# Tuning a minibinder against a Paenibacillus carboxymuconolactone decarboxylase-like domain-containing protein

Target sequence: MLQLLPELHRKYTDFVEEALRAEYLSPRDRALVELTSAMIIGDQEDLRKALISAKQEFITNEEIGQVAGIIAVAKTKKLFNETSTQEGILPQSSQSECCR

Starting minibinder: NNSGLAMDLALPLLDLLDKAQAAVEESKKGPGSPAAKAAKKEFKERAEKVSKALDEFEESMKKNGESPADVSLAEFVKYVLEQSKKIVAAQ

In silico complex, binder last:
């Protein structure tokens, strides 16, 4: 895809290289952000690579589990919000039958 | 113990949630379409994996002791598993 847009690909590559040189995040914090990103996106290969990087930065399995749990809560909220609107199940629907 | 039992349950749950979301999205695009049916099948497979991981997690809690965090995680996963099955079945 990016090969069909060579100017965009070059700008993307330049941006990525600048982000890699940015020194505001520690290597550990960067690994956590990359792990979180892979979990949100849901790409299994990215997740596998991010898990390896996290272990290299001594992030424990317990910490990885906590990150995954935080993301699972967020994804659950998204799923419920989208389907409760479709199903008509809203807190207001039960309250709308009760006027006062 | 370095196994990270919470990780072994939470990661399959993430995968389940992704498949539930895909089933909802494909069903919106084309109810009863081949893509929607395929997404529901993948969801069902992930629901079985989460159910197995949950059984193993609960068995480990019985053998090794329960913490409030572990109990909370198990209950959260049970709730999400049950609700996501209902949501996908309603599609």

Every structure and binding outcome here comes from prediction, and none has been measured.

## S3V

With S3V, the binder is predicted to bind more weakly. S3 sits in the binder's N-terminal loop, where its backbone hydrogen-bonds to target N61. Valine loses that bond and only grazes target E62. Since the bond belongs to the main chain, the branched side chain may act indirectly, by changing how the loop lies.

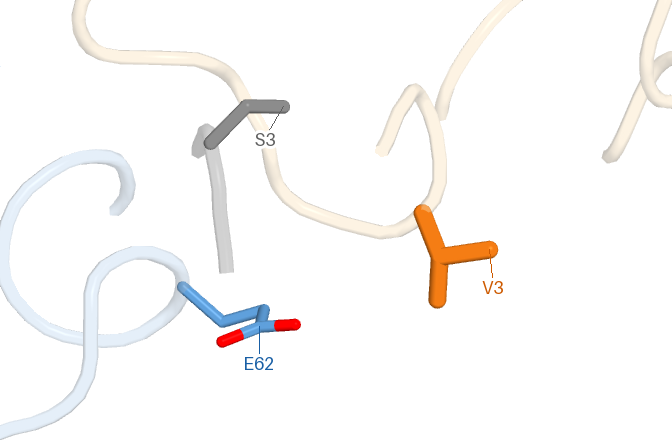
S3V near target E62, with the old binder laid onto the new pose, the old side chain in gray, the new one in orange and the target in blue. These views use one predicted model apiece and draw its polar contacts as dashes; some don't hold up in repeat predictions, and the text doesn't count them.

## S3A+A20I+K28F+I87L

The predicted effect of S3A+A20I+K28F+I87L is strongly negative. In the parent sequence, besides the loop's bond to target N61, A20 in helix 1 rests on target L79, K28 brushes target E82, and I87 in helix 3 nestles against target L79, F80 and T83. The mutant cannot be placed confidently on the target. Crowding around L79 is conceivable, but no single swap can be blamed.

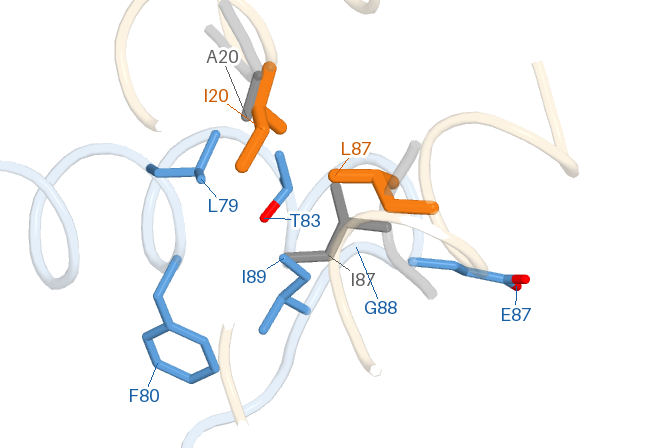
I87L and A20I, with target L79, F80 and T83.

## A6L+L13K+D18W+I87Y

A6L+L13K+D18W+I87Y makes the modelled interaction much weaker. Binder A6 originally skims target G65, L13 lies against target A72, and D18 forms a salt bridge with target K75. The swaps remove that acid, put a charge at a hydrophobic contact and enlarge residues 6 and 87. Any of these could matter, and with no reliable pose the new contacts are unknown.

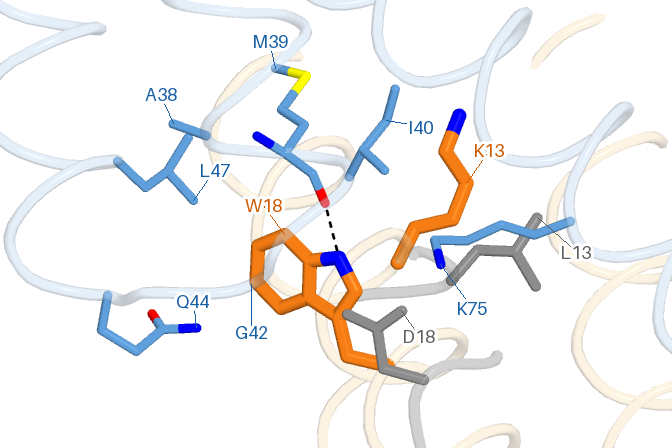
D18W and L13K, with target residues including M39, Q44, L47 and K75.

## L17F

L17F alone is predicted to bind far more weakly. Binder L17, midway along helix 1, fits against target A72, K75 and T76, whereas the phenylalanine mutant has no trustworthy placement. Both residues are hydrophobic, so shape is the likely issue: a rigid ring may not fit the space that suits leucine.

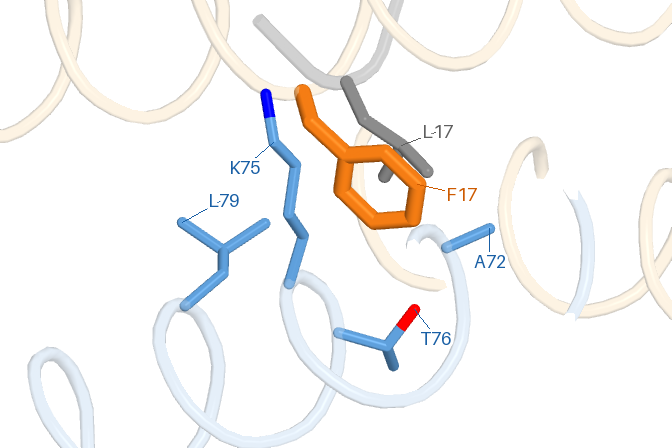
L17F, with target A72, K75, T76 and L79.

## F76W

F76W leaves predicted binding essentially unchanged. In the binder's helix 3, both rings lean on target A72 and V73. This position apparently has room for the larger indole but gains nothing from it, so the parent sequence stays.

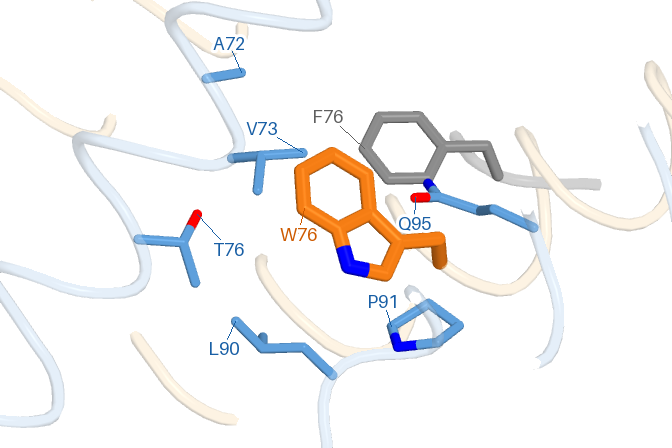
F76W, with target residues including A72, V73 and T76.

## A6S+L11I+L14S+K28S

For A6S+L11I+L14S+K28S, the predicted effect is sharply negative, and no dependable pose emerges. Binder A6, L11 and K28 make only glancing contacts in the parent sequence, but L14 is nested among target M39, A68, I71, A72 and K75. A small, polar serine would leave much of that greasy surface uncovered. L14S is therefore the natural suspect, though it is not tested alone.

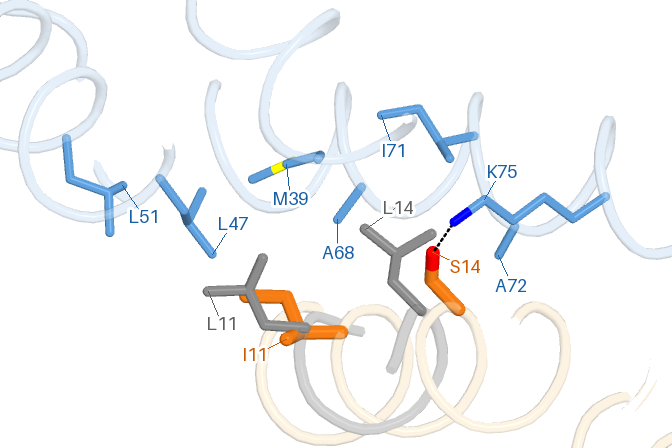
L14S and L11I, with target M39, L47, L51, A68, I71, A72 and K75.

## A6L+L17D+F76M+I87V

The modelled interaction gets much weaker with A6L+L17D+F76M+I87V, and the binder shifts on the target. Its new D17 forms a salt bridge with target K75 and a hydrogen bond to T76, but gives up A72. Binder L6 reaches target E62, M76 moves onto target G69, I70 and V73, and V87 keeps the isoleucine's partners.

Binder V24 and Y79 pick up contacts, while A10 leaves target A68 and L14 leaves target A72 and K75. The new polar bonds do not rescue the mutant, perhaps because they come at the cost of hydrophobic packing along helix 1.

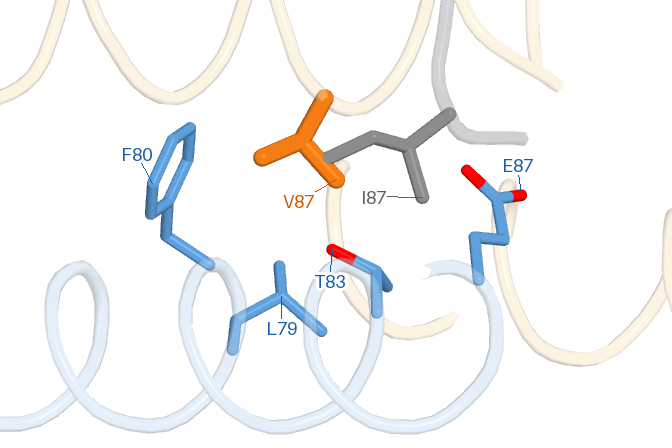
I87V, with target L79, F80, T83 and E87.

## M7V

M7V is predicted to bind about as well as the parent sequence. Near the start of helix 1, valine meets target N61 and I64 just as methionine does, although binder A10 slips off target A68. Methionine's length seems unnecessary here, but the swap brings no gain and is not kept.

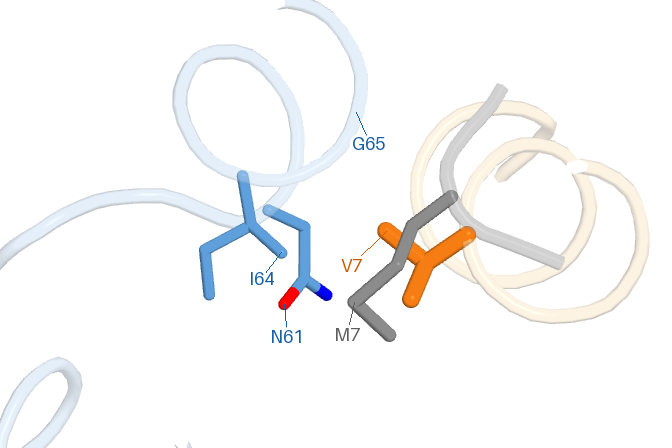
M7V, with target N61, I64 and G65.

## A6K+D15N+V24I+K28L

A6K+D15N+V24I+K28L has a large negative predicted effect. Binder residues 6 and 15 still only brush target G65 and Q44, and residue 28 trades a faint contact with target E82 for one with Q86. Binder residue 24 switches from target T83 to L79. Further off, binder L17 loses target T76 and binder F76 loses target A72. Helix 1 may be seated less well, but these modest changes do not fully explain so large a drop.

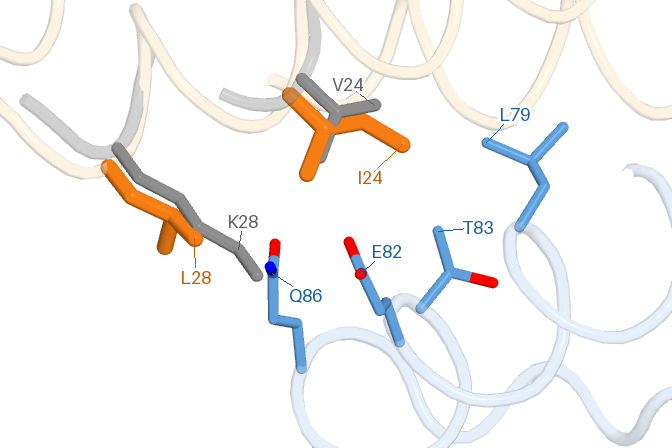
V24I and K28L, with target L79, E82, T83 and Q86.

## L11V

The modelled interaction gets weaker with L11V. Binder L11 lightly touches target M39, L47, L51 and A68, and the shorter valine just reaches L47. Its neighbours loosen too: binder M7, A10 and L13 lose target N61, A68 and A72, respectively. A side chain with more reach may help settle this stretch of helix, even when its own contacts are light.

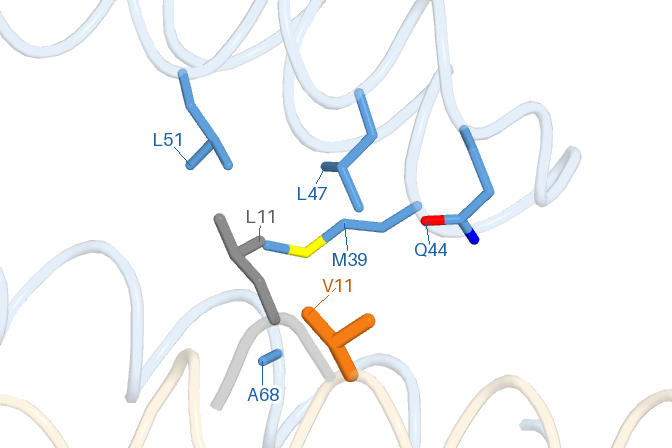
L11V, with target M39, Q44, L47, L51 and A68.

## Q21R

The predicted effect of Q21R is neutral. Binder Q21 lies along target K78 and hydrogen-bonds to target E82. Arginine turns that bond into a salt bridge and adds contact with target L79, but also brings its positive charge close to K78. Attraction and repulsion plausibly cancel, and glutamine stays.

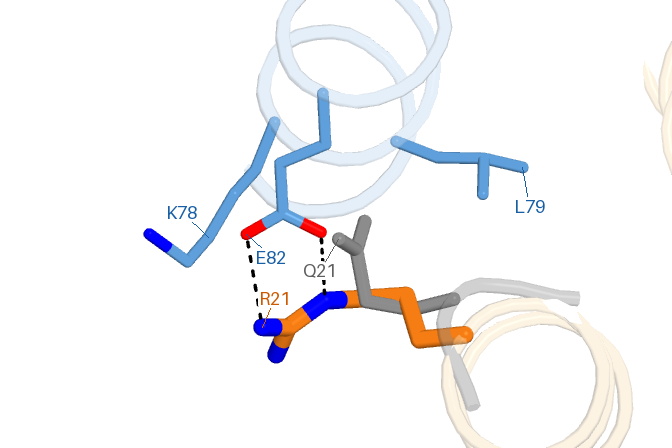
Q21R, with target K78, L79 and E82.

## L14I+E25D+F76W+Q83R

L14I+E25D+F76W+Q83R is predicted to bind more tightly and becomes the parent sequence. Binder I14 keeps target A68, I71, A72 and K75 but releases M39, which binder L11 now takes up. Binder D18 adds side-chain packing to its salt bridge with target K75, and W76 extends to target T76. Binder R83 rests on target F80 as glutamine did, and D25 still faces the like charge of target E82.

The gain may come from a subtle repacking along helix 1. F76W was neutral alone and the other swaps are not isolated, so the credit goes to the combination.

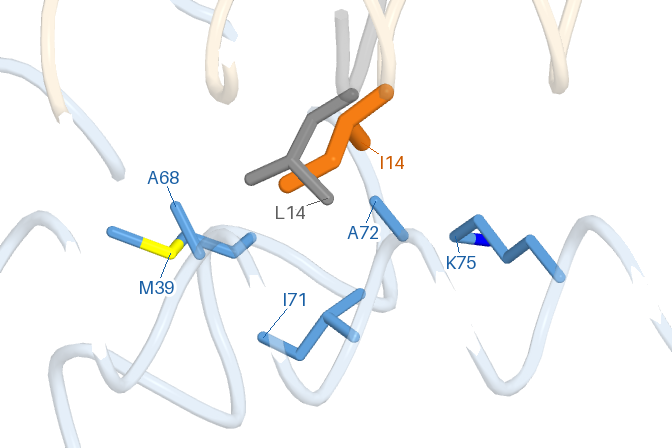
L14I, with target M39, A68, I71, A72 and K75.

## A10L

With A10L, the modelled interaction gets stronger, and this swap is carried forward too. Binder A10 touches target A68, while leucine covers both A68 and G69. Alanine and glycine leave a shallow spot on a helix surface, which a larger hydrophobic side chain can plausibly fill. The gain comes even though binder L13 loses contact with target A72.

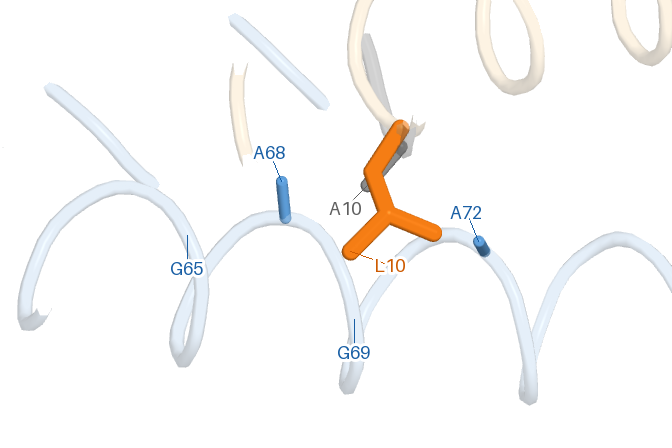
A10L, with target G65, A68, G69 and A72.

## A23V

A23V makes no appreciable difference to predicted binding. Neither alanine nor valine at this helix 1 position holds any steady contact with the target, so the extra bulk has nothing to engage. The parent sequence is unchanged.

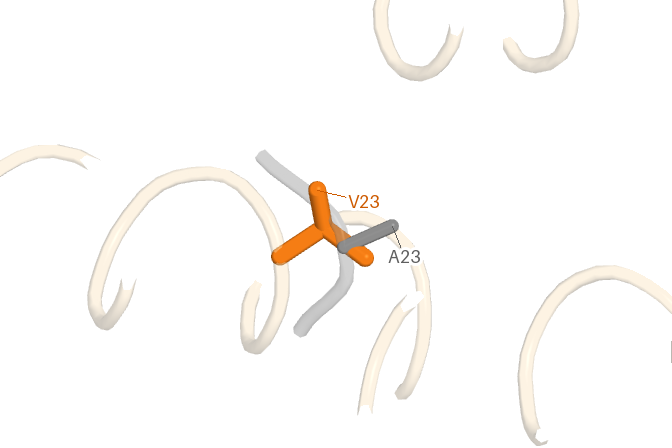
A23V, with no target residue near enough to be drawn.

## L10S

The predicted effect of L10S is negative. Serine keeps target A68 but cannot span to G69. Binder L11 gains target A68 and L13 recovers target A72, yet these do not compensate. Alanine and serine both trail leucine here, supporting the idea that this spot rewards hydrophobic bulk.

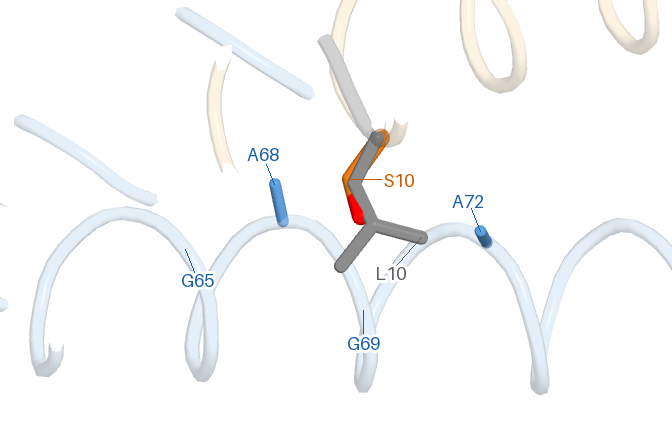
L10S, with target G65, A68, G69 and A72.

## L5F+L17V+K28T+S84N

L5F+L17V+K28T+S84N is predicted to bind much more weakly. In the binder's loop, L5 rests on target N61, but F5 finds no stable partner. Binder V17 keeps only target K75, letting go of A72 and T76, and A20 loses target L79. Binder T28 drops the faint contact with target E82, while N84 skims target L79 and F80 as serine did. Underfilling position 17 is a plausible cause, though the other swaps may contribute.

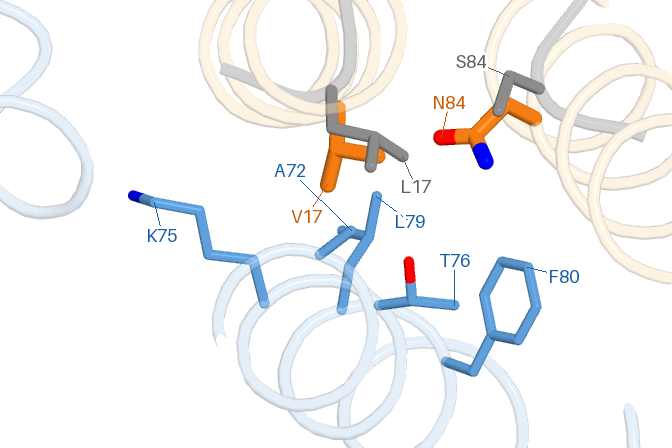
L17V and S84N, with target A72, K75, T76, L79 and F80.

## L5F+A6G+A20E+D25S

Under L5F+A6G+A20E+D25S, the modelled interaction weakens greatly. Binder F5 now moves from target N61 to E62, G65 and Q66, while G6 loses its light touch on G65. S25 removes the repulsion with target E82, but E20 sets a charge against the hydrophobic target L79.

Binder I14 gains target M39, and L17 and Q21 gain L79. In exchange, binder Q21 loses its hydrogen bond to target E82, D18 its packing against target K75, and V80 its contact with target T76. The misplaced charge or a helix loosened by glycine could be responsible, but the swaps cannot be separated.

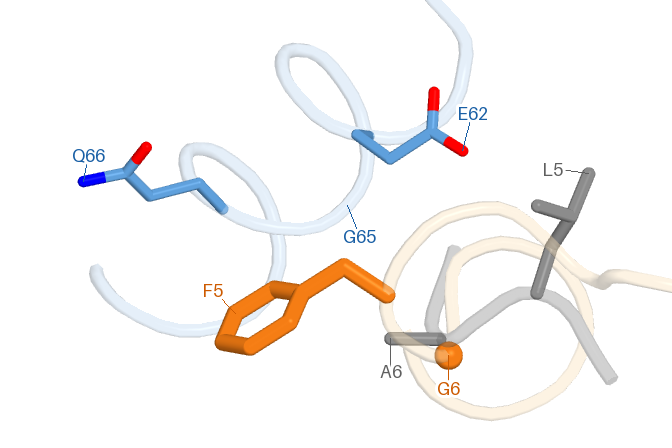
L5F and A6G, with target E62, G65 and Q66 and the old binder laid onto the new pose.

## W76N

Predicted binding holds about level with W76N. Binder W76 covers target A72, V73 and T76, whereas asparagine makes no lasting contact, and binder M7 also loses target N61. The contacts do not explain this tolerance. Together with F76W, it suggests that position 76 contributes less than its size implies. Tryptophan stays in the parent sequence.

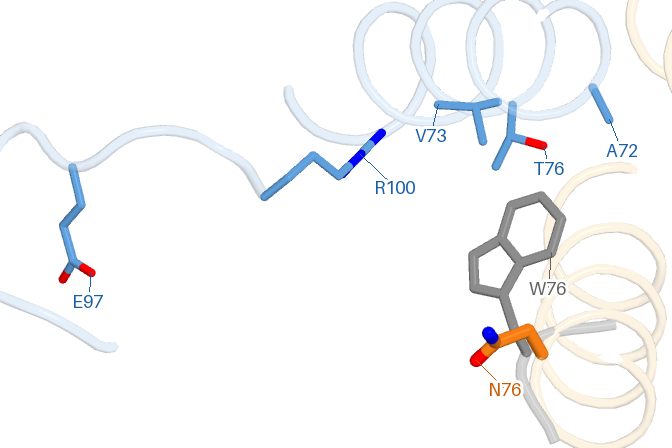
W76N, with target residues including A72, V73 and T76.

## L11W+D15I+V24F+S72A

L11W+D15I+V24F+S72A leaves the modelled interaction about as strong as before and is not adopted. Binder W11 spreads from target M39 to G42, D43, Q44 and L47, with a hydrogen bond to Q44. Binder I15 meets target G42 instead of grazing Q44, and F24 extends from target T83 to E82 and Q86. Binder residue 72 stays clear of the target either way.

Binder M7 trades target N61 for M39 and L47, and I14 regains M39. The interface is broader, yet predicted binding does not improve, for reasons the contacts leave unclear.

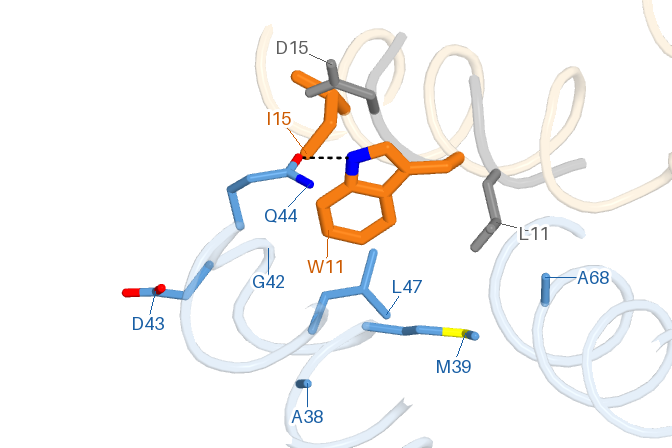
L11W and D15I, with target residues including M39, G42, D43, Q44 and L47.

## The final design

The best design carries A10L+L14I+E25D+F76W+Q83R. It is predicted to bind far more tightly than the starting minibinder, with a confidently modelled interface.

Final sequence: NNSGLAMDLLLPLIDLLDKAQAAVDESKKGPGSPAAKAAKKEFKERAEKVSKALDEFEESMKKNGESPADVSLAEWVKYVLERSKKIVAAQ

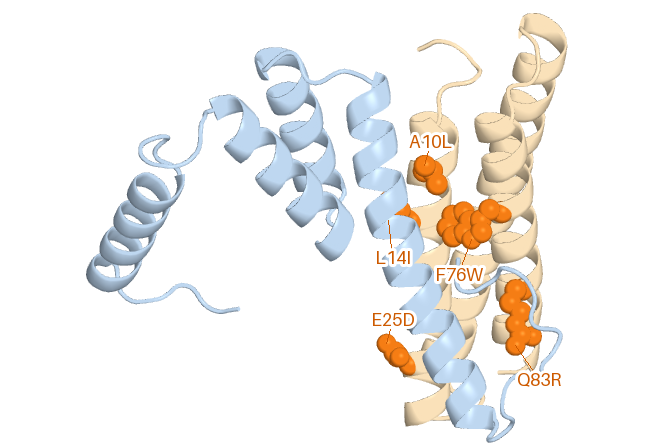
The whole final complex, with the target in pale blue, the binder in pale orange and the side chains that differ from the start as orange spheres.

## What this target wants from a binder

The predictions favor a stripe of well-fitted aliphatic side chains on binder helix 1, laid along the target helix from A68 to L79. Position 10 does best with leucine over target A68 and G69. Position 14 suits isoleucine or leucine against target A68, I71, A72 and K75. Position 17 favors leucine, as phenylalanine alone is very damaging and aspartate and valine appear only in much poorer mutants. Position 11 seems to need at least leucine's reach toward target M39.

Alongside this stripe, the best model keeps binder D18 paired with target K75 and Q21 bonded to target E82. From helix 3, binder Y79, R83 and I87 gather around target F80, and V80 meets target T76, though none of these contacts is tested alone. Binder positions 7, 21, 23 and 76 tolerate the single swaps tried.

The predictions argue against a ring at 17, a small side chain at 10, and valine at 3 or 11. Less directly, they discourage polar or charged residues at 13, 14, 17 and 20. Extra contacts or salt bridges do not by themselves strengthen predicted binding, which appears to depend more on how well helix 1 fits.